The target is small ribosomal subunit protein bS16.

Target sequence: MVKIRLKRMGAKKAPFYRIVVADSRSPRDGKFIEELGYYNPTTEPVTFKVDADKVNAWMKNGAQPSETVKKLLDKSGVTTK

Starting minibinder sequence: SIEEAKQELRRLIRVALKNGEPDDAPVAPFLFIGEGLSAEDAFDIFYEEVEDSDELRAIMDEFREIYYKEQNQ

All structures and binding effects described here are inferred by computation, and none has been measured.

## Variant 1: E35Y

Predicted binding after E35Y is on par with that of the starting design, which remains the template, the best design so far and the one that receives each mutation. Binder loop residue Glu35 forms salt bridges with target Lys71 and Lys75, whereas tyrosine only rests against Lys75. These bridges appear dispensable, though new contacts with target Lys12 and Lys13 may compensate.

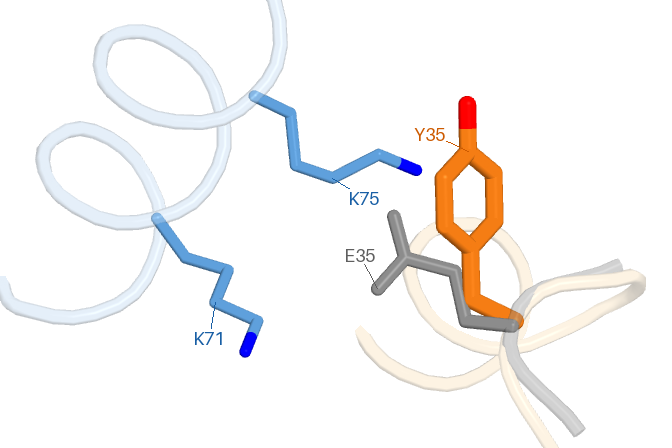
E35Y beside target Lys71 and Lys75, with the old side chain gray, the new one orange and target residues blue. The close-ups each come from a single predicted structure, whose polar contacts are dashed; the description keeps to bonds found in a majority of the models.

## Variant 2: Q71K

Where Q71K is made, computed affinity is preserved, and the template stays. Gln71, in binder helix 4, only grazes target Glu44. Lysine could in principle pair with that acid, but here it finds no stable partner.

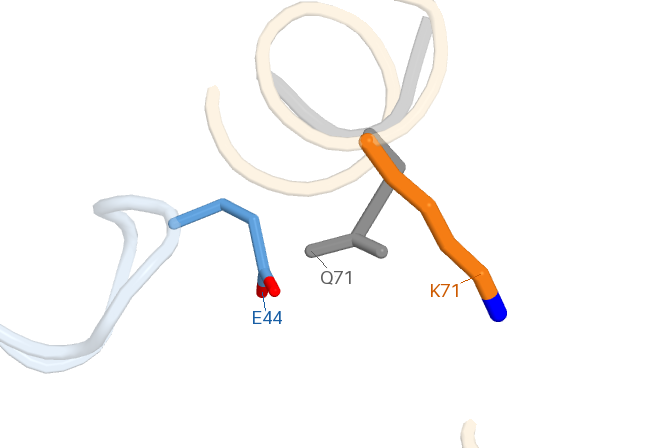
Q71K near target Glu44.

## Variant 3: E70Q

E70Q leaves modelled binding where it was and is not carried forward. Glu70 of binder helix 4 lies against target Thr43, while glutamine merely brushes the loop from Thr42 to Glu44. The charge at this position seems to contribute little.

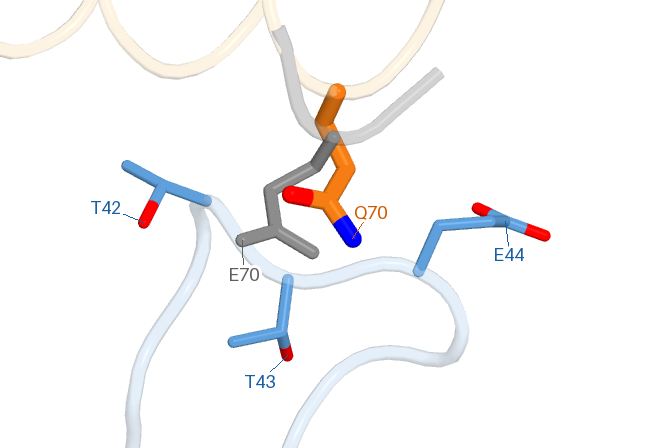
E70Q with target Thr42, Thr43 and Glu44.

## Variant 4: I33K

After I33K, predicted binding roughly matches that of the template, which is retained. Binder loop residue Ile33 scarcely reaches target Lys75. The new lysine hydrogen-bonds to it through the binder backbone, but binder Glu35 loses its bridge to the same residue, so the changes may cancel.

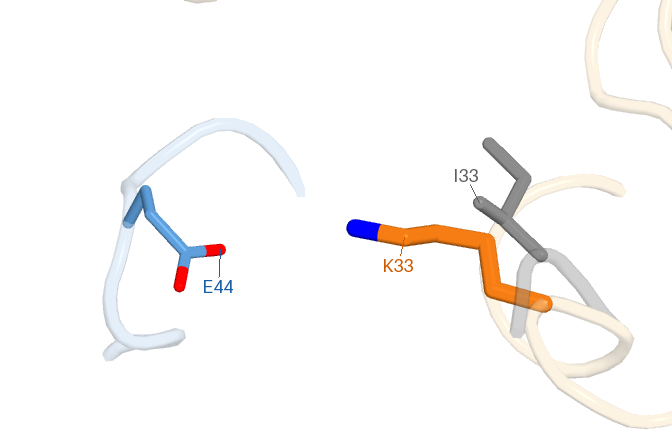
I33K shown with target Glu44.

## Variant 5: F32E/E35D

With F32E/E35D, expected affinity falls steeply, and the pair is discarded. In the template, Phe32 of binder helix 2 leans on target Lys71, and binder Glu35 bridges to Lys71 and Lys75. The variant cannot be placed reliably on the target. Since position 35 tolerates tyrosine, loss of the Phe32 ring is the likelier cause, although neither mutation is tested alone.

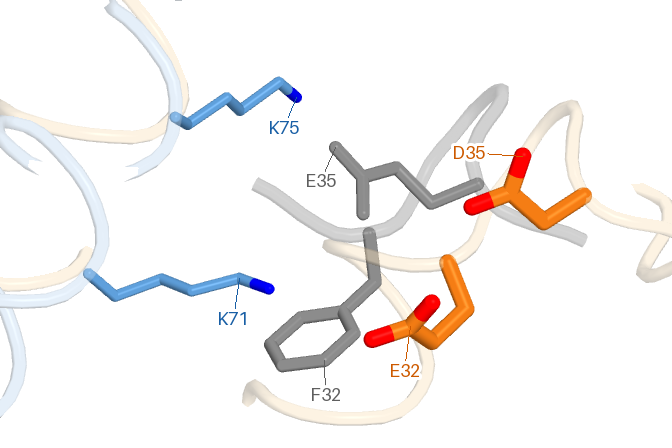
F32E/E35D laid onto the template's pose, beside target Lys71 and Lys75.

## Variant 6: F32D/E62L

F32D/E62L shifts predicted binding very unfavorably, leaving the template in place. It replaces the binder ring that meets target Lys71 and the helix 4 glutamate that pairs with target Arg8, and no dependable binding geometry emerges. An acid at position 32 again accompanies a large loss, but E62L may share the responsibility.

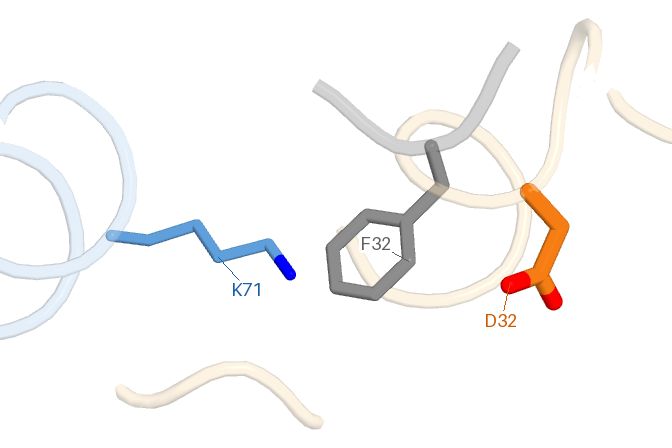
F32D superimposed on the template's pose, next to target Lys71.

## Variant 7: F30N/L31W

Modelled binding after F30N/L31W is far worse than that of the template, so both mutations are dropped. In binder helix 2, Phe30 covers target Pro41 and Thr42, and Leu31 sits against target Lys71 and Leu72. The variant's own contacts are uncertain. Asparagine plausibly offers too little nonpolar surface, tryptophan may be too bulky, or both.

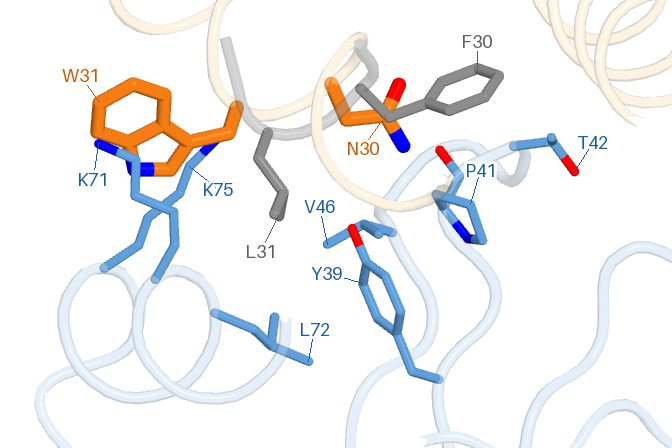
F30N/L31W laid onto the template's pose, among target Tyr39, Pro41, Thr42, Val46, Lys71, Leu72 and Lys75.

## Variant 8: P26L

Where P26L is made, predicted affinity climbs, and this variant becomes the template. Proline and leucine at this helix 2 position both make only glancing contact with target Tyr17, so direct packing does not explain the gain. Nearby, binder Asp23 trades a backbone hydrogen bond to Tyr17 for a side-chain bond and packing, and the backbone of binder Asp24 bonds to target Thr68. Removing proline's constraint may let the helix settle more closely.

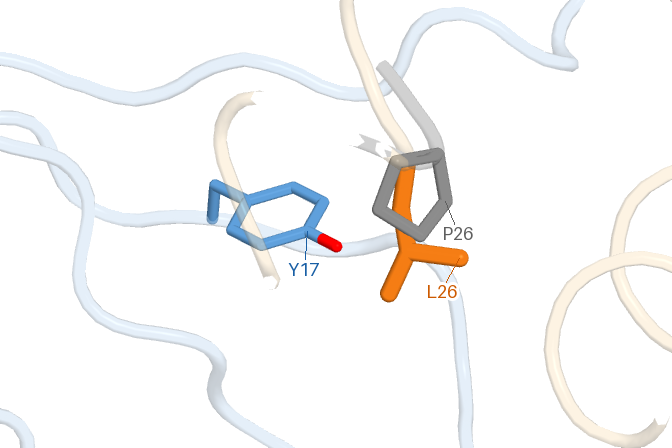
P26L beside target Tyr17.

## Variant 9: L12M/F30H

Placed in the new template, L12M/F30H shifts computed binding unfavorably and is not kept. In binder helix 1, methionine retains Leu12's contacts with target Glu67 and Lys71 and adds Thr68, but binder Val15 loses Glu67. Binder His30 keeps target Pro41 while giving up Thr42. Either altered helix 1 packing or the more polar ring could account for the decline.

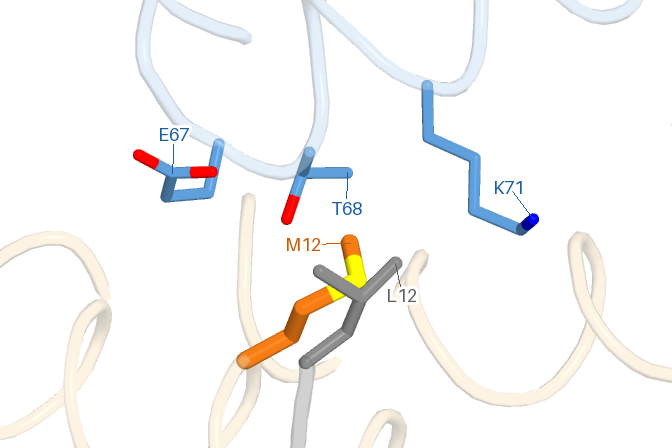
L12M with target Glu67, Thr68 and Lys71.

## Variant 10: F63E/Q71R

Predicted binding after F63E/Q71R is far better than that of the template, and both mutations join P26L in a new template. Phe63 of binder helix 4 lies against target Pro15 and Tyr17. Glutamate preserves both contacts while adding a salt bridge to target Arg8 and a hydrogen bond to Tyr17.

Where binder Gln71 only skims target Thr42 and Glu44, arginine hydrogen-bonds to the backbone of Thr42 and Thr43 and forms a salt bridge with Glu44. Each new side chain thus meets an opposite charge, a plausible basis for the gain, although their shares cannot be separated here.

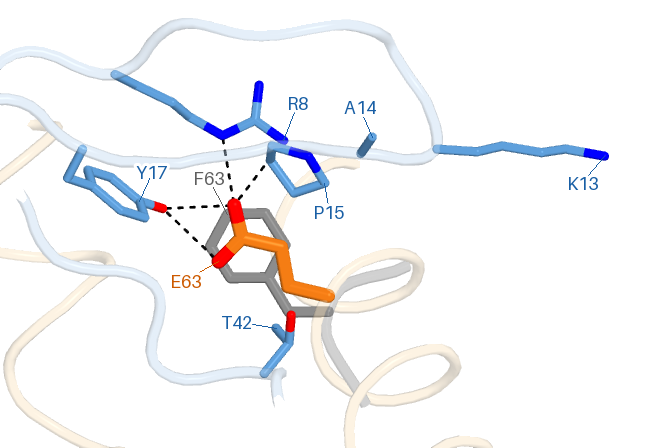
F63E among target Arg8, Lys13, Ala14, Pro15, Tyr17 and Thr42.

## Variant 11: F32E/E63D

With F32E/E63D, modelled affinity drops sharply, and the template stands. No trustworthy arrangement of the complex is obtained. The shorter aspartate may fail to reach target Arg8 and Tyr17 as binder Glu63 does, and the packing of binder Phe32 against target Lys71 is presumably lost. Every variant with an acid at position 32 fares badly, though always alongside another mutation.

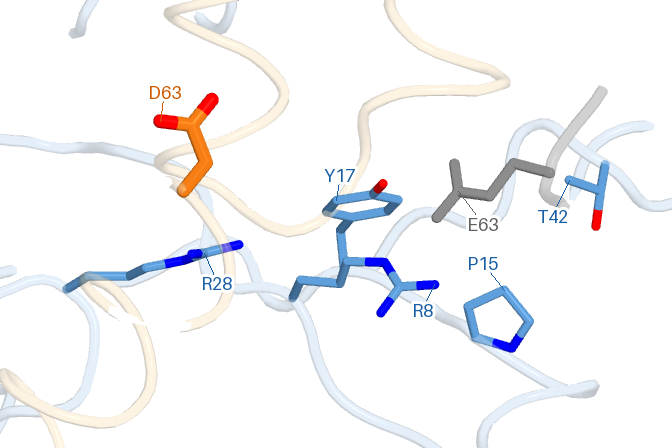
E63D overlaid on the template's pose, with target Arg8, Pro15, Tyr17, Arg28 and Thr42.

## Variant 12: E63I

E63I moves predicted binding in an unfavorable direction, so binder Glu63 is retained. Isoleucine still touches target Pro15 but loses the salt bridge to Arg8 and the contacts with Tyr17. Binder Asp23 also loses its bridge to target Arg28. This single mutation suggests that glutamate's polar interactions matter beyond simply filling the space.

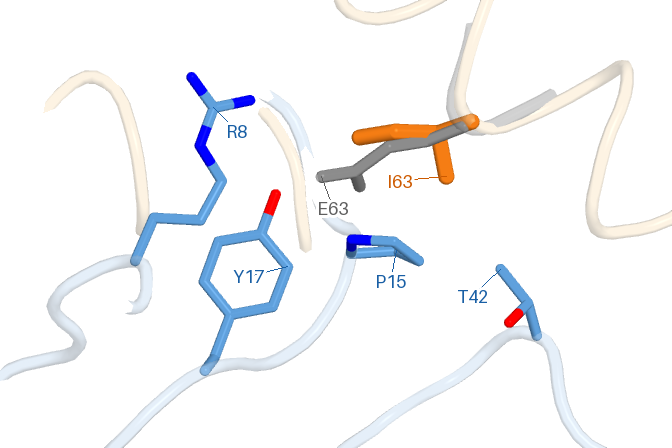
E63I with target Arg8, Pro15, Tyr17 and Thr42.

## Variant 13: E35H

Expected binding after E35H is level with that of the template, which is unchanged. Histidine exchanges the salt bridges to target Lys71 and Lys75 for a hydrogen bond and packing with Lys75. As with tyrosine, the binder loop seems not to need a negative charge here.

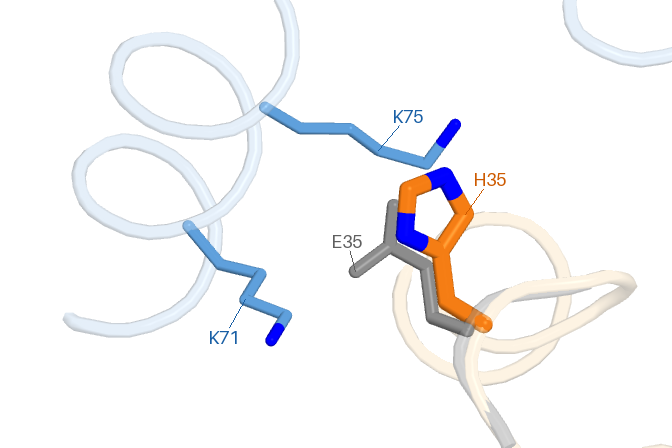
E35H beside target Lys71 and Lys75.

## Variant 14: D23E/R71K

Where D23E/R71K is made, computed affinity falls a long way, and the pair is rejected. Binder Asp23 hydrogen-bonds to the backbone of target Arg8 and pairs with Arg28. Glutamate loses both interactions while still lying along target Leu6, Lys7, Arg8 and Tyr17, and binder Glu21 and Asp24 also lose contacts.

Binder Lys71 keeps arginine's links to target Thr43 and Glu44 but not the bond to Thr42. Both charges are conserved, so side-chain length and shape probably matter at one or both sites.

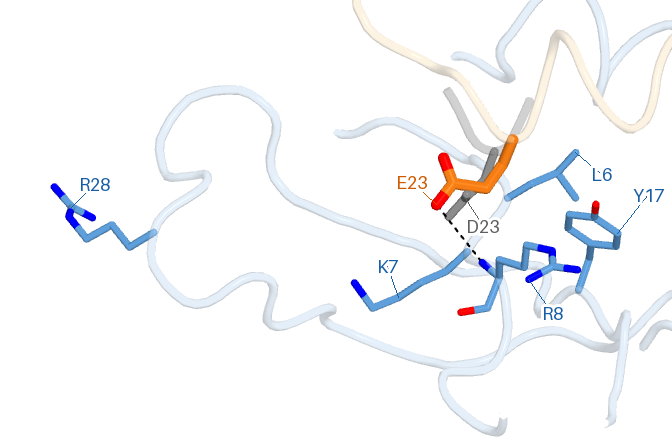
D23E among target Leu6, Lys7, Arg8, Tyr17 and Arg28.

## Variant 15: V27T/E62N

V27T/E62N leaves predicted binding essentially unmoved and is not adopted. Threonine, similar in shape to binder Val27, keeps contact with target Leu6, Tyr17 and Tyr39 but not Thr68. Binder Asn62 touches target Lys12, as glutamate does, and adds hydrogen bonds to its backbone and to Lys13. The mutations may each be neutral or may offset one another.

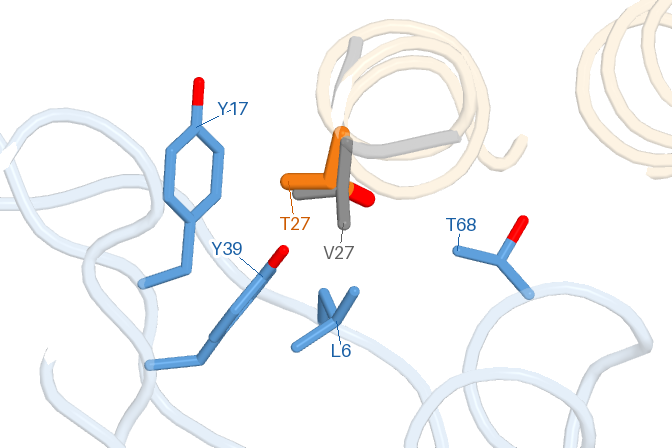
V27T with target Leu6, Tyr17, Tyr39 and Thr68.

## Variant 16: D24L

Modelled binding after D24L is far weaker than that of the template, which keeps its aspartate. Asp24 of binder helix 2 hydrogen-bonds to target Ser66 and the Leu6 backbone, and through its own backbone to Thr68. With leucine, the binder has no well-defined placement. A nonpolar side chain cannot supply the carboxylate's hydrogen bonds, which probably explains the loss.

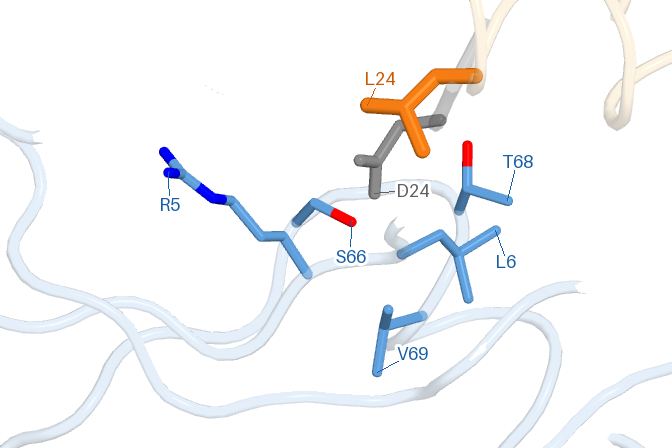
D24L laid onto the template's pose, near target Arg5, Leu6, Ser66, Thr68 and Val69.

## Variant 17: F30Y/F32L

With F30Y/F32L, predicted affinity holds steady, and the template is kept. Binder Tyr30 rests on target Pro41 just as phenylalanine does. Binder Leu32 has only slight contact with target Lys71, while binder Val15 regains target Glu67. The Phe32 ring therefore seems unnecessary, and the earlier losses may owe more to the introduced acid or the accompanying mutations.

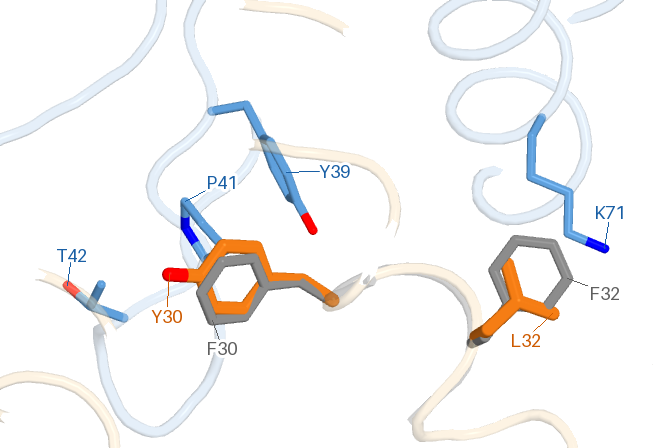
F30Y/F32L with target Tyr39, Pro41, Thr42 and Lys71.

## The final design and the target's preferences

The best design overall carries P26L/F63E/Q71R and is predicted to bind far better than the starting design.

Final sequence: SIEEAKQELRRLIRVALKNGEPDDALVAPFLFIGEGLSAEDAFDIFYEEVEDSDELRAIMDEEREIYYKERNQ

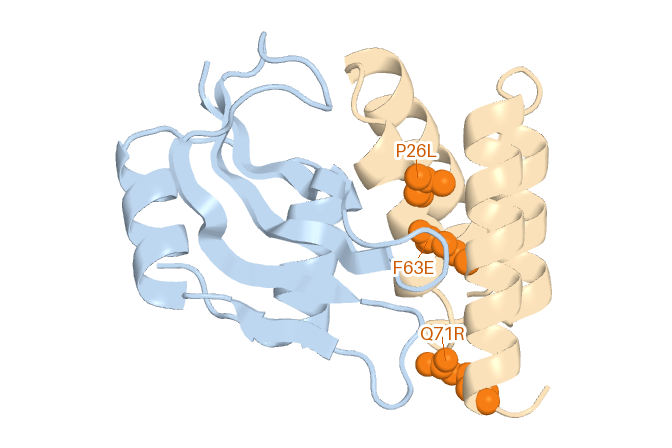
The final complex, with the target pale blue, the binder pale orange and side chains that differ from the start as orange spheres.

The predictions favor an interface carried by binder helices 2 and 4. In helix 2, they favor Asp24 for hydrogen bonding to target Leu6 and Ser66, leucine over proline at position 26, and probably the short Asp23 between target Arg8 and Arg28. Paired mutations suggest, less firmly, a small branched residue at binder position 27, phenylalanine or tyrosine at 30, leucine at 31 and a nonpolar residue at 32. In helix 4, the favored residues are Glu63, facing target Arg8 and Tyr17, and probably Arg71, reaching the target loop from Thr42 to Glu44.

Binder positions 33, 35 and 70 tolerate the single substitutions tried, and 62 accepts asparagine alongside V27T. The predictions disfavor leucine at 24 and isoleucine at 63 and, with less certainty about the cause, acids at 32, asparagine or histidine at 30 and tryptophan at 31. Although this target surface is rich in basic residues, complementary charge appears to help only where the side chain also fits the local geometry.